Designing an antibody Fv against an anti-sigma factor antagonist

The site on this anti-sigma factor antagonist posed a problem of mixed chemistry. Its largely helical surface set greasy leucine, valine and methionine side chains among positively charged lysines and arginines, so a binder had to cover the former while accommodating the latter. All structures and binding outcomes here were computed, not measured.

The target sequence was: MQMTLGEAGGALVIELRETRLDAAVAIRFKDAIRSATAHPGSPVILDLGKVEFMDSSGLGAIVGAMKLLGPERPLEIAALSPGVRKVFRLTRMDTVFRIHDRAPDAQALPAAG

The starting Fv was: VH: QVQLVQSGAEVKKPGSSVKVSCKASGGSVSKYFISWVRQAPGQGLEWMGWIYALLDRTNYAQKFQGRVIITADESSNTAYMELNSLKSEDTAVYYCAKEPEPDLFLDSYDYLRYLDIWGQGTMVTVSS VL: DIVLTQTPLSLPVSLGDQASISCRSSQSYVDEFGDTFLHWYLQKPGQSPKLLIYKVSNRYSGVPDRFSGSGSGTDFTLKISRVEAEDLGVYFCSQAEGSTPWTFGAGTKLELK

Folding the sequences together gives this model.
């Protein structure tokens, strides 16, 4: 699972570098997000700007990440493509997450380890 | 064709709880938004909440927040609505109803938010 | 919350009459894709509601073409060109908007004179 970590104004910014978030990658995403969120920062902003396809397994993995972080560390979403925005809207997950049009400009962090 | 079959009528005392079941056939209960809607005698329709079990999400009408619990059991293909602290004004027919399965693979947005299949209803009577 | 006001509450007719039922919304809503989720249901005595019209003007499968819906903004209308005995019952408009709860009008009883 390819990710780039950054920090912006106290937030942890996670750029997902995959073009698909589906059943094939959902488990790897869960493991990678657990590792990445060992870094401090709140909120956690998940940049999906490179993701062009998502299915219900991928969306379920994002919901799982939100639950992992808990209510005190919000998960926010950024840069949805039109296709992925459709997935969020049709499942009403656009009402669950704060969604930004663009990810904030972030200072790079070391790769999650 | 999907069908929704509800549990039978119930008579309850004030202060107690009721749990109404809604068994799906012809489709998996988890892949639909399932709503609960009630109708007091001679009155209109009142939406209580929905569940989307595929993503483990619920949403409740503000009026019922704190009194209603909507769940689903995928092994029995059944949704449930539990209403607590019953009062005489909770006497109503309770319906489950589904929305069409979200079509995540269409090229066009077809955002369908209507209740196309309804259960037969469950009369709940709350009396002293 | 959106309030839906139906008029009339009772509509006596003779078979073969044209019938018109109004639904007025307390606020206008069109989603980002141009849709208004204003629907019409018919509930016959002793039965559960059945969908007739969705998104203002679209007839649901199996609904006769004597039923038509129209409107925009806050004003919506259901018309029946020639009332048949099977059309008698209570008509409800309903609206949902984004993540908001379903709202129903109070109903219009279509009944014989």
């Amino acid at each position: 699972m390819q990710m780039t970590l950054g920090e912006a104004g106290g937030a942890l910014v996670i750029e997902l570098r995959e073009t698909r978030l589906d059943a094939a990658v959902a488990i790897r995403f869960k493991d990678a997000i657990r590792s990445a969120t060992a870094h401090p920062g709140s909120p956690v902003i998940l940049d999906l700007g490179k993701v062009e396809f998502m299915d219900s397994s991928g969306l379920g993995a994002i919901v799982g990440a939100m639950k992992l972080l808990g209510p005190e560390r919000p998960l926010e979403i950024a840069a949805l493509s039109p296709g992925v925005r459709k997935v969020f809207r049709l499942t009403r997950m656009d009402t669950v997450f704060r969604i930004h049009d663009r990810a904030p400009d972030a200072q790079a962090l070391p790769a999650a380890g | 064709q999907v069908q929704l079959v509800q549990s039978g009528a119930e008579v309850k005392k004030p202060g107690s709880s009721v749990k109404v079941s809604c068994k799906a056939s012809g489709g998996s209960v988890s892949k639909y938004f399932i709503s609960w809607v009630r109708q007091a005698p001679g009155q209109g329709l009142e939406w209580m909440g929905w569940i989307y079990a595929l993503l483990d999400r619920t949403n409740y009408a503000q009026k019922f927040q704190g009194r209603v619990i909507i769940t689903a059991d995928e092994s029995s293909n059944t949704a449930y609505m539990e209403l607590n602290s019953l009062k005489s004004e909770d006497t109503a027919v309770y319906y489950c109803a589904k929305e069409p399965e979200p079509d995540l693979f269409l090229d066009s947005y077809d955002y369908l938010r209507y209740l196309d299949i309804w259960g037969q209803g469950t009369m709940v009577t709350v009396s002293s | 919350d959106i309030v839906l006001t139906q008029t009339p509450l009772s509509l006596p007719v003779s078979l073969g009459d044209q019938a018109s039922i109004s639904c007025r919304s307390s606020q206008s809503y069109v989603d980002e894709f141009g849709d208004t989720f204003l629907h019409w249901y018919l509930q016959k005595p002793g039965q559960s509601p059945k969908l007739l019209i969705y998104k203002v003007s679209n007839r649901y499968s199996g609904v006769p073409d004597r039923f038509s819906g129209s409107g925009s903004g806050t004003d919506f209308t259901l018309k029946i060109s020639r009332v048949e005995a099977e059309d008698l019952g209570v008509y409800f408009c309903s609206q949902a908007e984004g993540s908001t709860p379903w709202t129903f009008g109070a109903g219009t009883k279509l009944e014989l004179k």

Residues were numbered sequentially along each chain, without an antibody numbering scheme. Each mutant was built on the best design so far and compared with it.

Mutant 1. We began with heavy-chain R57H and R113Q. Arg57, in CDR-H2, had rested against the target's Met93 and Val96, while Arg113, in CDR-H3, lay near the like-charged target Arg92. Following these substitutions, predicted binding was enhanced, and both were carried forward. His57 hydrogen-bonded to the backbone of Arg92 and touched both it and Met93, and Gln113 settled against Arg92. The new bond, relief of charge repulsion, or both may have helped.

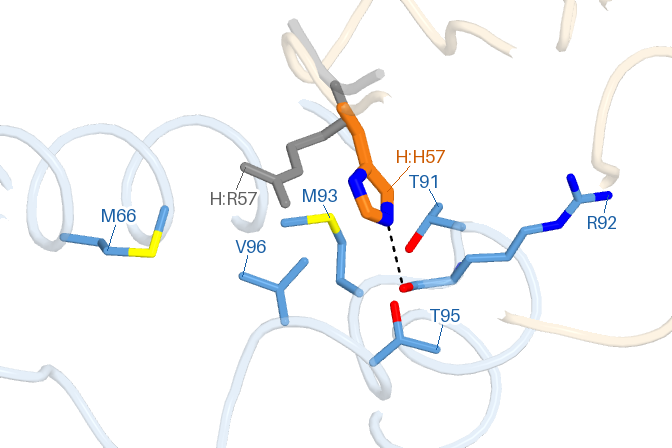
Heavy-chain R57H near target Arg92, Met93 and Val96, with the old side chain gray, the new one orange and target residues blue. Dashes in these pictures mark polar contacts in a single prediction; a bond that most other predictions lack is treated as absent in the text.

Mutant 2. Heavy-chain Y52H came with light-chain E32W and S99K. Tyr52 had touched the target's Thr91, Glu32 had formed a salt bridge with its Arg89, and Ser99 had met its Thr95. The complex was likely far looser than with the best design so far, and the mutant was dropped. The Fv could not be placed reliably, so no contacts explained the result, though removing an acid and adding a lysine plausibly suited this basic site poorly.

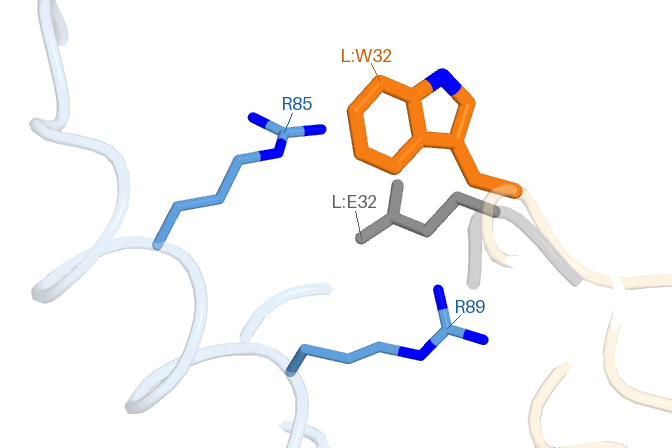
Light-chain E32W beside target Arg85 and Arg89, with the mutant laid onto the earlier design's pose.

Mutant 3. Heavy-chain P102I was combined with light-chain E32I and S99D. Pro102 had only grazed the target's Leu90, while Glu32 and Ser99 met its Arg89 and Thr95. The set likely disfavored complex formation and was discarded. The Fv bound in a different pose: Ile102 reached target Val63, Val96 and Lys67, Ile32 met Val87 and Leu90, and Asp99 skimmed Arg89 and Arg92. The new hydrophobic contacts apparently did not repay the loss of the old arrangement.

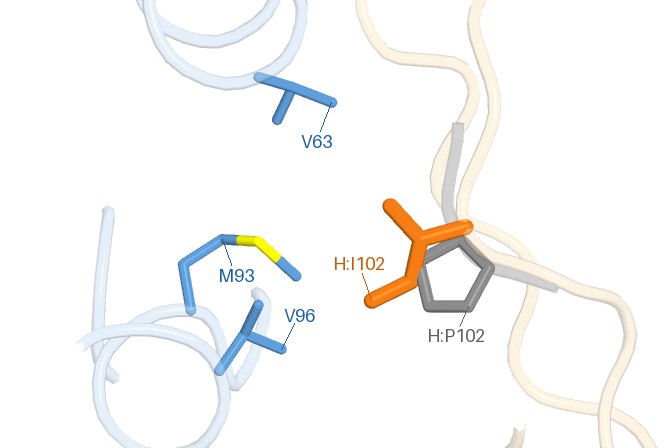
Heavy-chain P102I near target Val63, Met93 and Val96, with the old binder laid onto the new pose.

Mutant 4. Next came heavy-chain F33W and H57Q. Phe33, in CDR-H1, had lain against the target's Thr91 and Arg92, and His57 had bonded to the Arg92 backbone. With these made, binding was likely to be far poorer, so neither was kept. Trp33 retained both partners, but heavy-chain Tyr52 lost Thr91, perhaps crowded by the larger ring. Gln57 touched target Met93 and Val96 without the hydrogen bond, another possible cost.

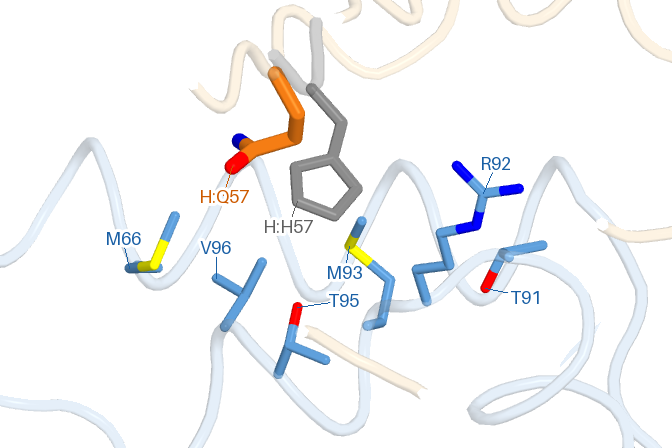
Heavy-chain H57Q beside target Arg92, Met93 and Val96.

Mutant 5. Heavy-chain H57Y and Q113R joined light-chain S99G. His57 and Gln113 had both engaged the target's Arg92, and Ser99 its Thr95. It seemed from the model that this mutant bound less strongly, and it was set aside. Tyr57 spread over target Met66, Met93 and Val96 but lacked the hydrogen bond, Arg113 approached the positive Arg89 and Arg92, and Gly99 scarcely reached Thr95. These drawbacks presumably outweighed gains elsewhere, at target Lys67 and Arg89.

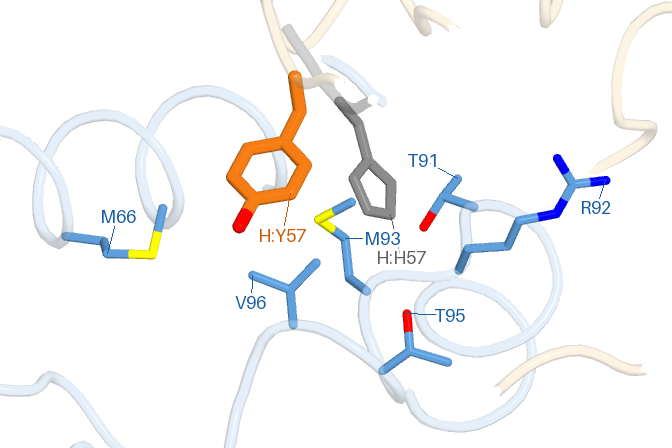
Heavy-chain H57Y among target Met66, Arg92, Met93 and Val96.

Mutant 6. Heavy-chain F33V and light-chain E32Y changed the ring against the target's Thr91 and Arg92 and the acid paired with its Arg89. According to the prediction, they made the binder far worse at holding the target, and both were rejected. No dependable pose emerged. Valine may have covered too little surface, and tyrosine could not supply a salt bridge, but the two effects were not separated.

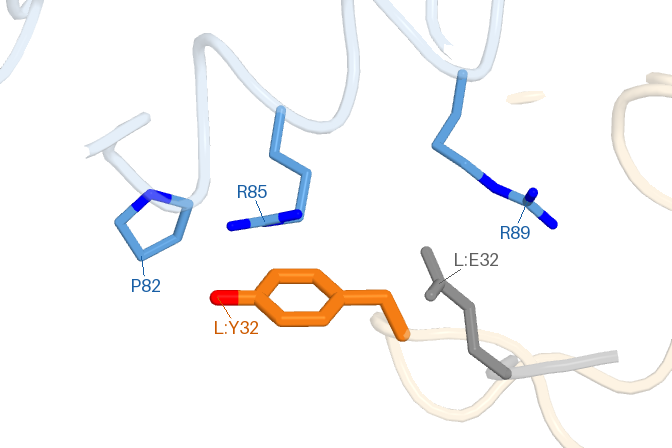
Light-chain E32Y near target Pro82, Arg85 and Arg89.

Mutant 7. Heavy-chain F33K and L54N altered that same ring on the target's Thr91 and Arg92, plus a leucine that brushed its Ser56. Following these substitutions, predicted binding was greatly reduced, and the pair was abandoned. Again the placement was too uncertain to read contacts, although a lysine near Arg92 would be expected to repel it.

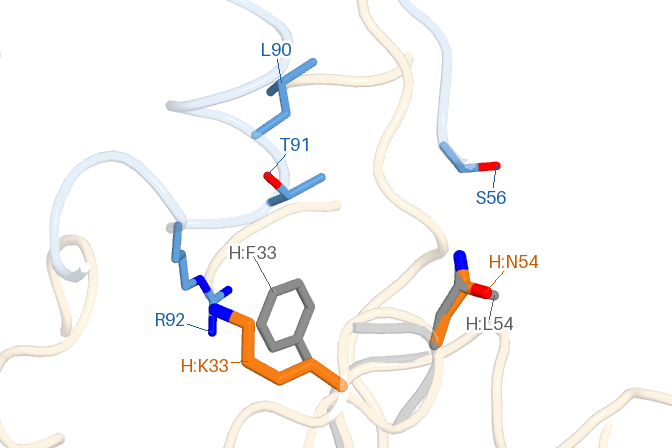
Heavy-chain F33K and L54N near target Ser56, Thr91 and Arg92, with the mutant laid onto the earlier design's pose.

Mutant 8. Heavy-chain Y52L, H57Y and D107E came together. Tyr52 had touched the target's Thr91, His57 had bonded to its Arg92, and Asp107 had just reached its Lys86. The complex was likely looser, so the best design so far stood. Leu52 hardly met Thr91, Tyr57 lay on target Met93 and Val96 without the hydrogen bond, and Glu107 found no lasting partner. A weaker CDR-H2 grip around Thr91 and Arg92 was a plausible cause.

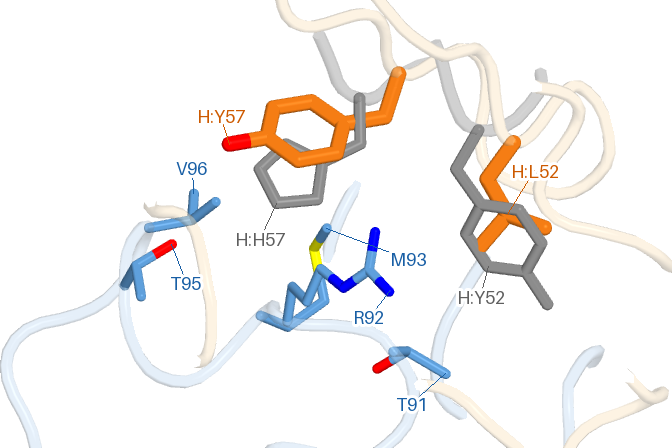
Heavy-chain H57Y and Y52L beside target Thr91, Arg92, Met93 and Val96.

Mutant 9. Heavy-chain D56R and S108D replaced an aspartate salt-bridged to the target's Lys67 and a serine with no stable contact. The pair likely disfavored complex formation and was not retained. Arg56 put a positive charge beside Lys67, while Asp108 only skimmed target Lys86. Turning attraction into repulsion was the most probable explanation.

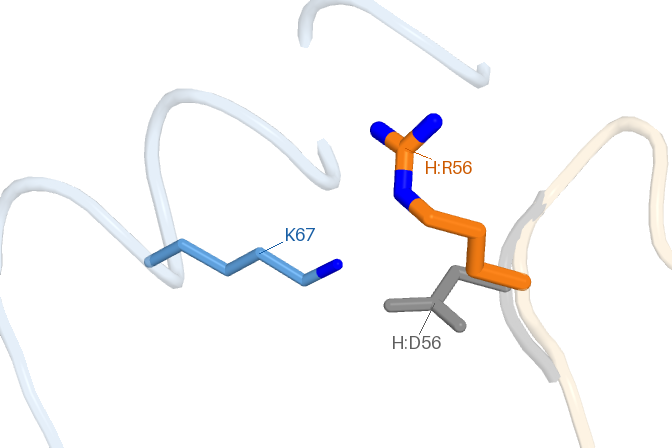
Heavy-chain D56R beside target Lys67.

Mutant 10. Heavy-chain Y109D and light-chain F33D exchanged two rings for acids. Tyr109 had leaned on the target's Lys86, and Phe33, in CDR-L1, had by now only slight contact with its Arg89. With these made, binding was likely to be better, and this became the best design so far. Asp33 formed a salt bridge with Arg89, while Asp109 merely grazed Lys86 and light-chain Ser99 lost target Thr95. Extra negative charge probably suited this basic helix.

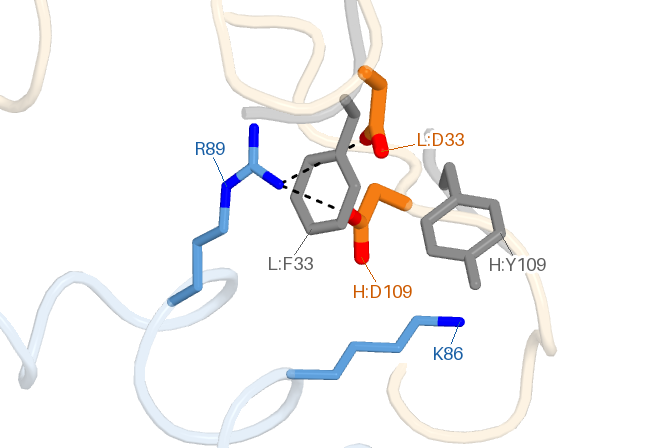
Light-chain F33D and heavy-chain Y109D near target Lys86 and Arg89.

Mutant 11. Heavy-chain L106S and Y111D accompanied light-chain D33Y. Leu106 had lacked a consistent contact, Tyr111 had covered the target's Arg89 and Leu90, and Asp33 had paired with Arg89. It seemed from the model that this mutant bound more strongly, and all three were carried forward. Asp111 formed a salt bridge with Arg89 while still touching Leu90, and Tyr33 lay against Arg89. Heavy-chain Ser106 and Asp103 gained backbone hydrogen bonds with target Lys86, as did Asp109 with Arg89. Light-chain Ser99 regained target Thr95, but light-chain Asp31 and Glu32 lost their bridges to Arg89. A better-anchored CDR-H3 may have more than compensated.

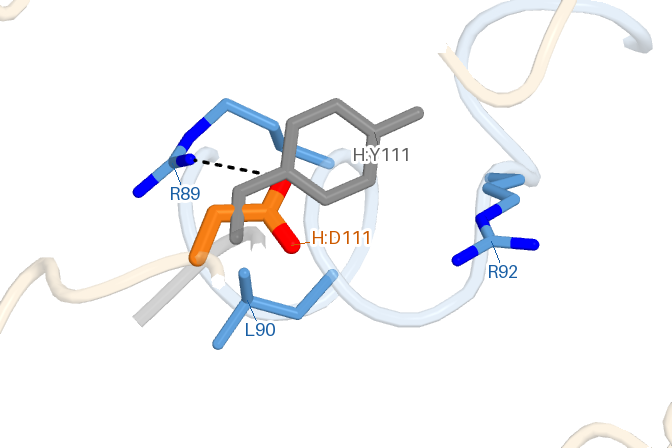
Heavy-chain Y111D beside target Arg89, Leu90 and Arg92.

Mutant 12. Heavy-chain F33Y and L104F were paired with light-chain W102E. Phe33 had met the target's Thr91 and Arg92, Leu104 its Leu90 and Thr91, and Trp102 had brushed its Arg92. According to the prediction, the binder became far worse at holding the target, and the set was discarded. Yet Tyr33 added hydrogen bonds to the backbone of Leu90 and Thr91, and Phe104 added target Val87. Glu102 found no partner and heavy-chain Phe105 lost target Asp55, but these contacts did not explain so large a drop.

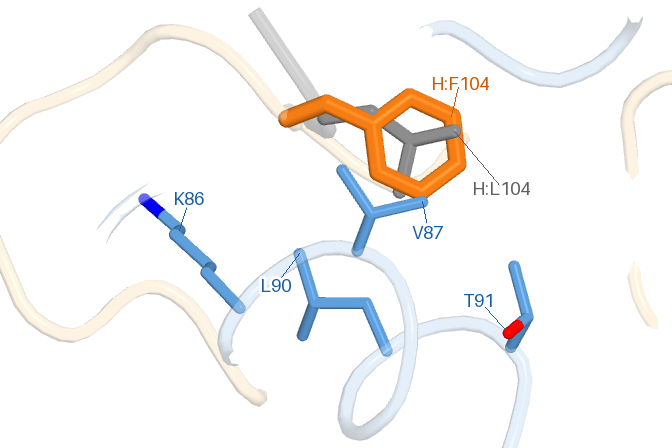
Heavy-chain L104F among target Lys86, Val87, Leu90 and Thr91.

Mutant 13. Heavy-chain Y52S and F105L shrank the rings touching the target's Thr91 and its loop residues Phe53 and Asp55, respectively. Following these substitutions, predicted binding was reduced, and neither was kept. Ser52 lost its hold, Leu105 retained only Phe53, and heavy-chain His57 let go of target Arg92, although heavy-chain Leu104 gained target Ser56. The rings may have both covered surface and supported neighboring contacts.

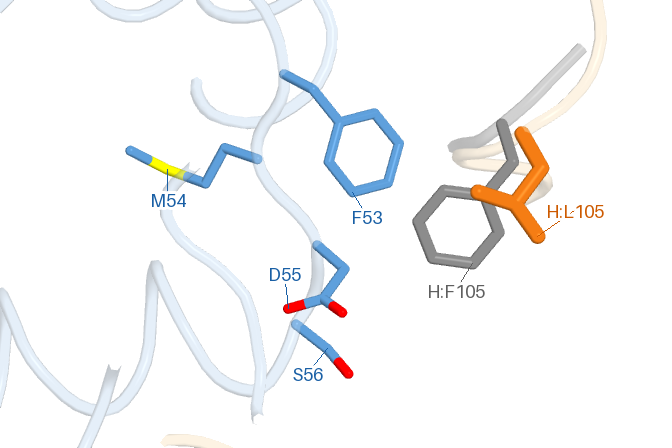
Heavy-chain F105L beside target Phe53, Met54, Asp55 and Ser56.

Mutant 14. Heavy-chain E99D shortened an acid salt-bridged to the target's Arg92, and light-chain G98P replaced a CDR-L3 glycine grazing that arginine. The complex was likely far looser, and the mutant was rejected. Asp99 kept the bridge, Pro98 skimmed target Thr95, and light-chain Ser99 lost Thr95. Proline may have distorted the loop, or the shorter acid strained the bridge, but the contacts alone did not account for the size of the loss.

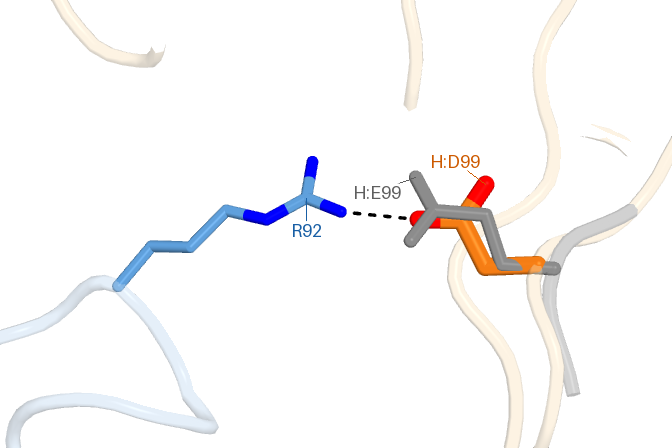
Heavy-chain E99D beside target Arg92.

The best design overall was mutant 11, carrying heavy-chain R57H, L106S, Y109D, Y111D and R113Q and light-chain F33Y relative to the start. It was predicted to bind far better than the starting Fv, with moderate confidence in its interface.

Its sequence was: VH: QVQLVQSGAEVKKPGSSVKVSCKASGGSVSKYFISWVRQAPGQGLEWMGWIYALLDHTNYAQKFQGRVIITADESSNTAYMELNSLKSEDTAVYYCAKEPEPDLFSDSDDDLQYLDIWGQGTMVTVSS VL: DIVLTQTPLSLPVSLGDQASISCRSSQSYVDEYGDTFLHWYLQKPGQSPKLLIYKVSNRYSGVPDRFSGSGSGTDFTLKISRVEAEDLGVYFCSQAEGSTPWTFGAGTKLELK

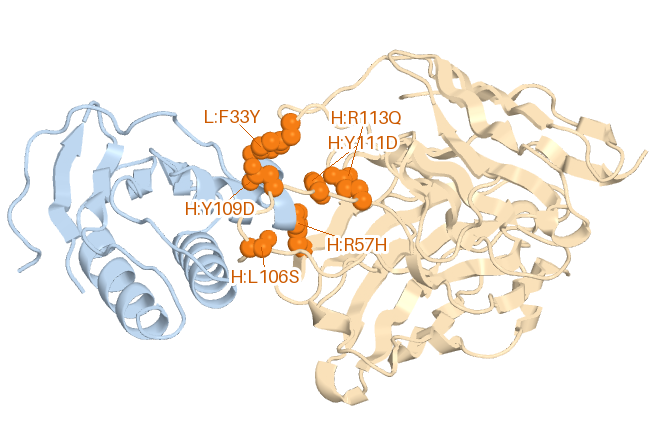
The whole final complex, with the target pale blue, the binder pale orange and side chains that differ from the start as orange spheres.

What did this target want? Since substitutions always came in groups, the lessons were inferences. The predictions favored acids facing its positive charges: heavy-chain Asp56 at Lys67, Glu99 at Arg92 and Asp111 at Arg89, with a polar CDR-H3 hydrogen-bonding to Lys86 and Arg89. Around target Thr91 and Arg92 they favored the heavy-chain rings Phe33, Trp50 and Tyr52, a hydrogen-bonding His57 and a neutral Gln113. Heavy-chain Leu55, Leu104 and Phe105 covered the target's Leu59 and Met93, Leu90, and Phe53, respectively, while light-chain Tyr33 and Ser99 met its Arg89 and Thr95. The predictions argued against positive side chains near the target's lysines and arginines, against replacing heavy-chain Phe33, Tyr52 or His57, and against assuming that more contacts meant a tighter complex.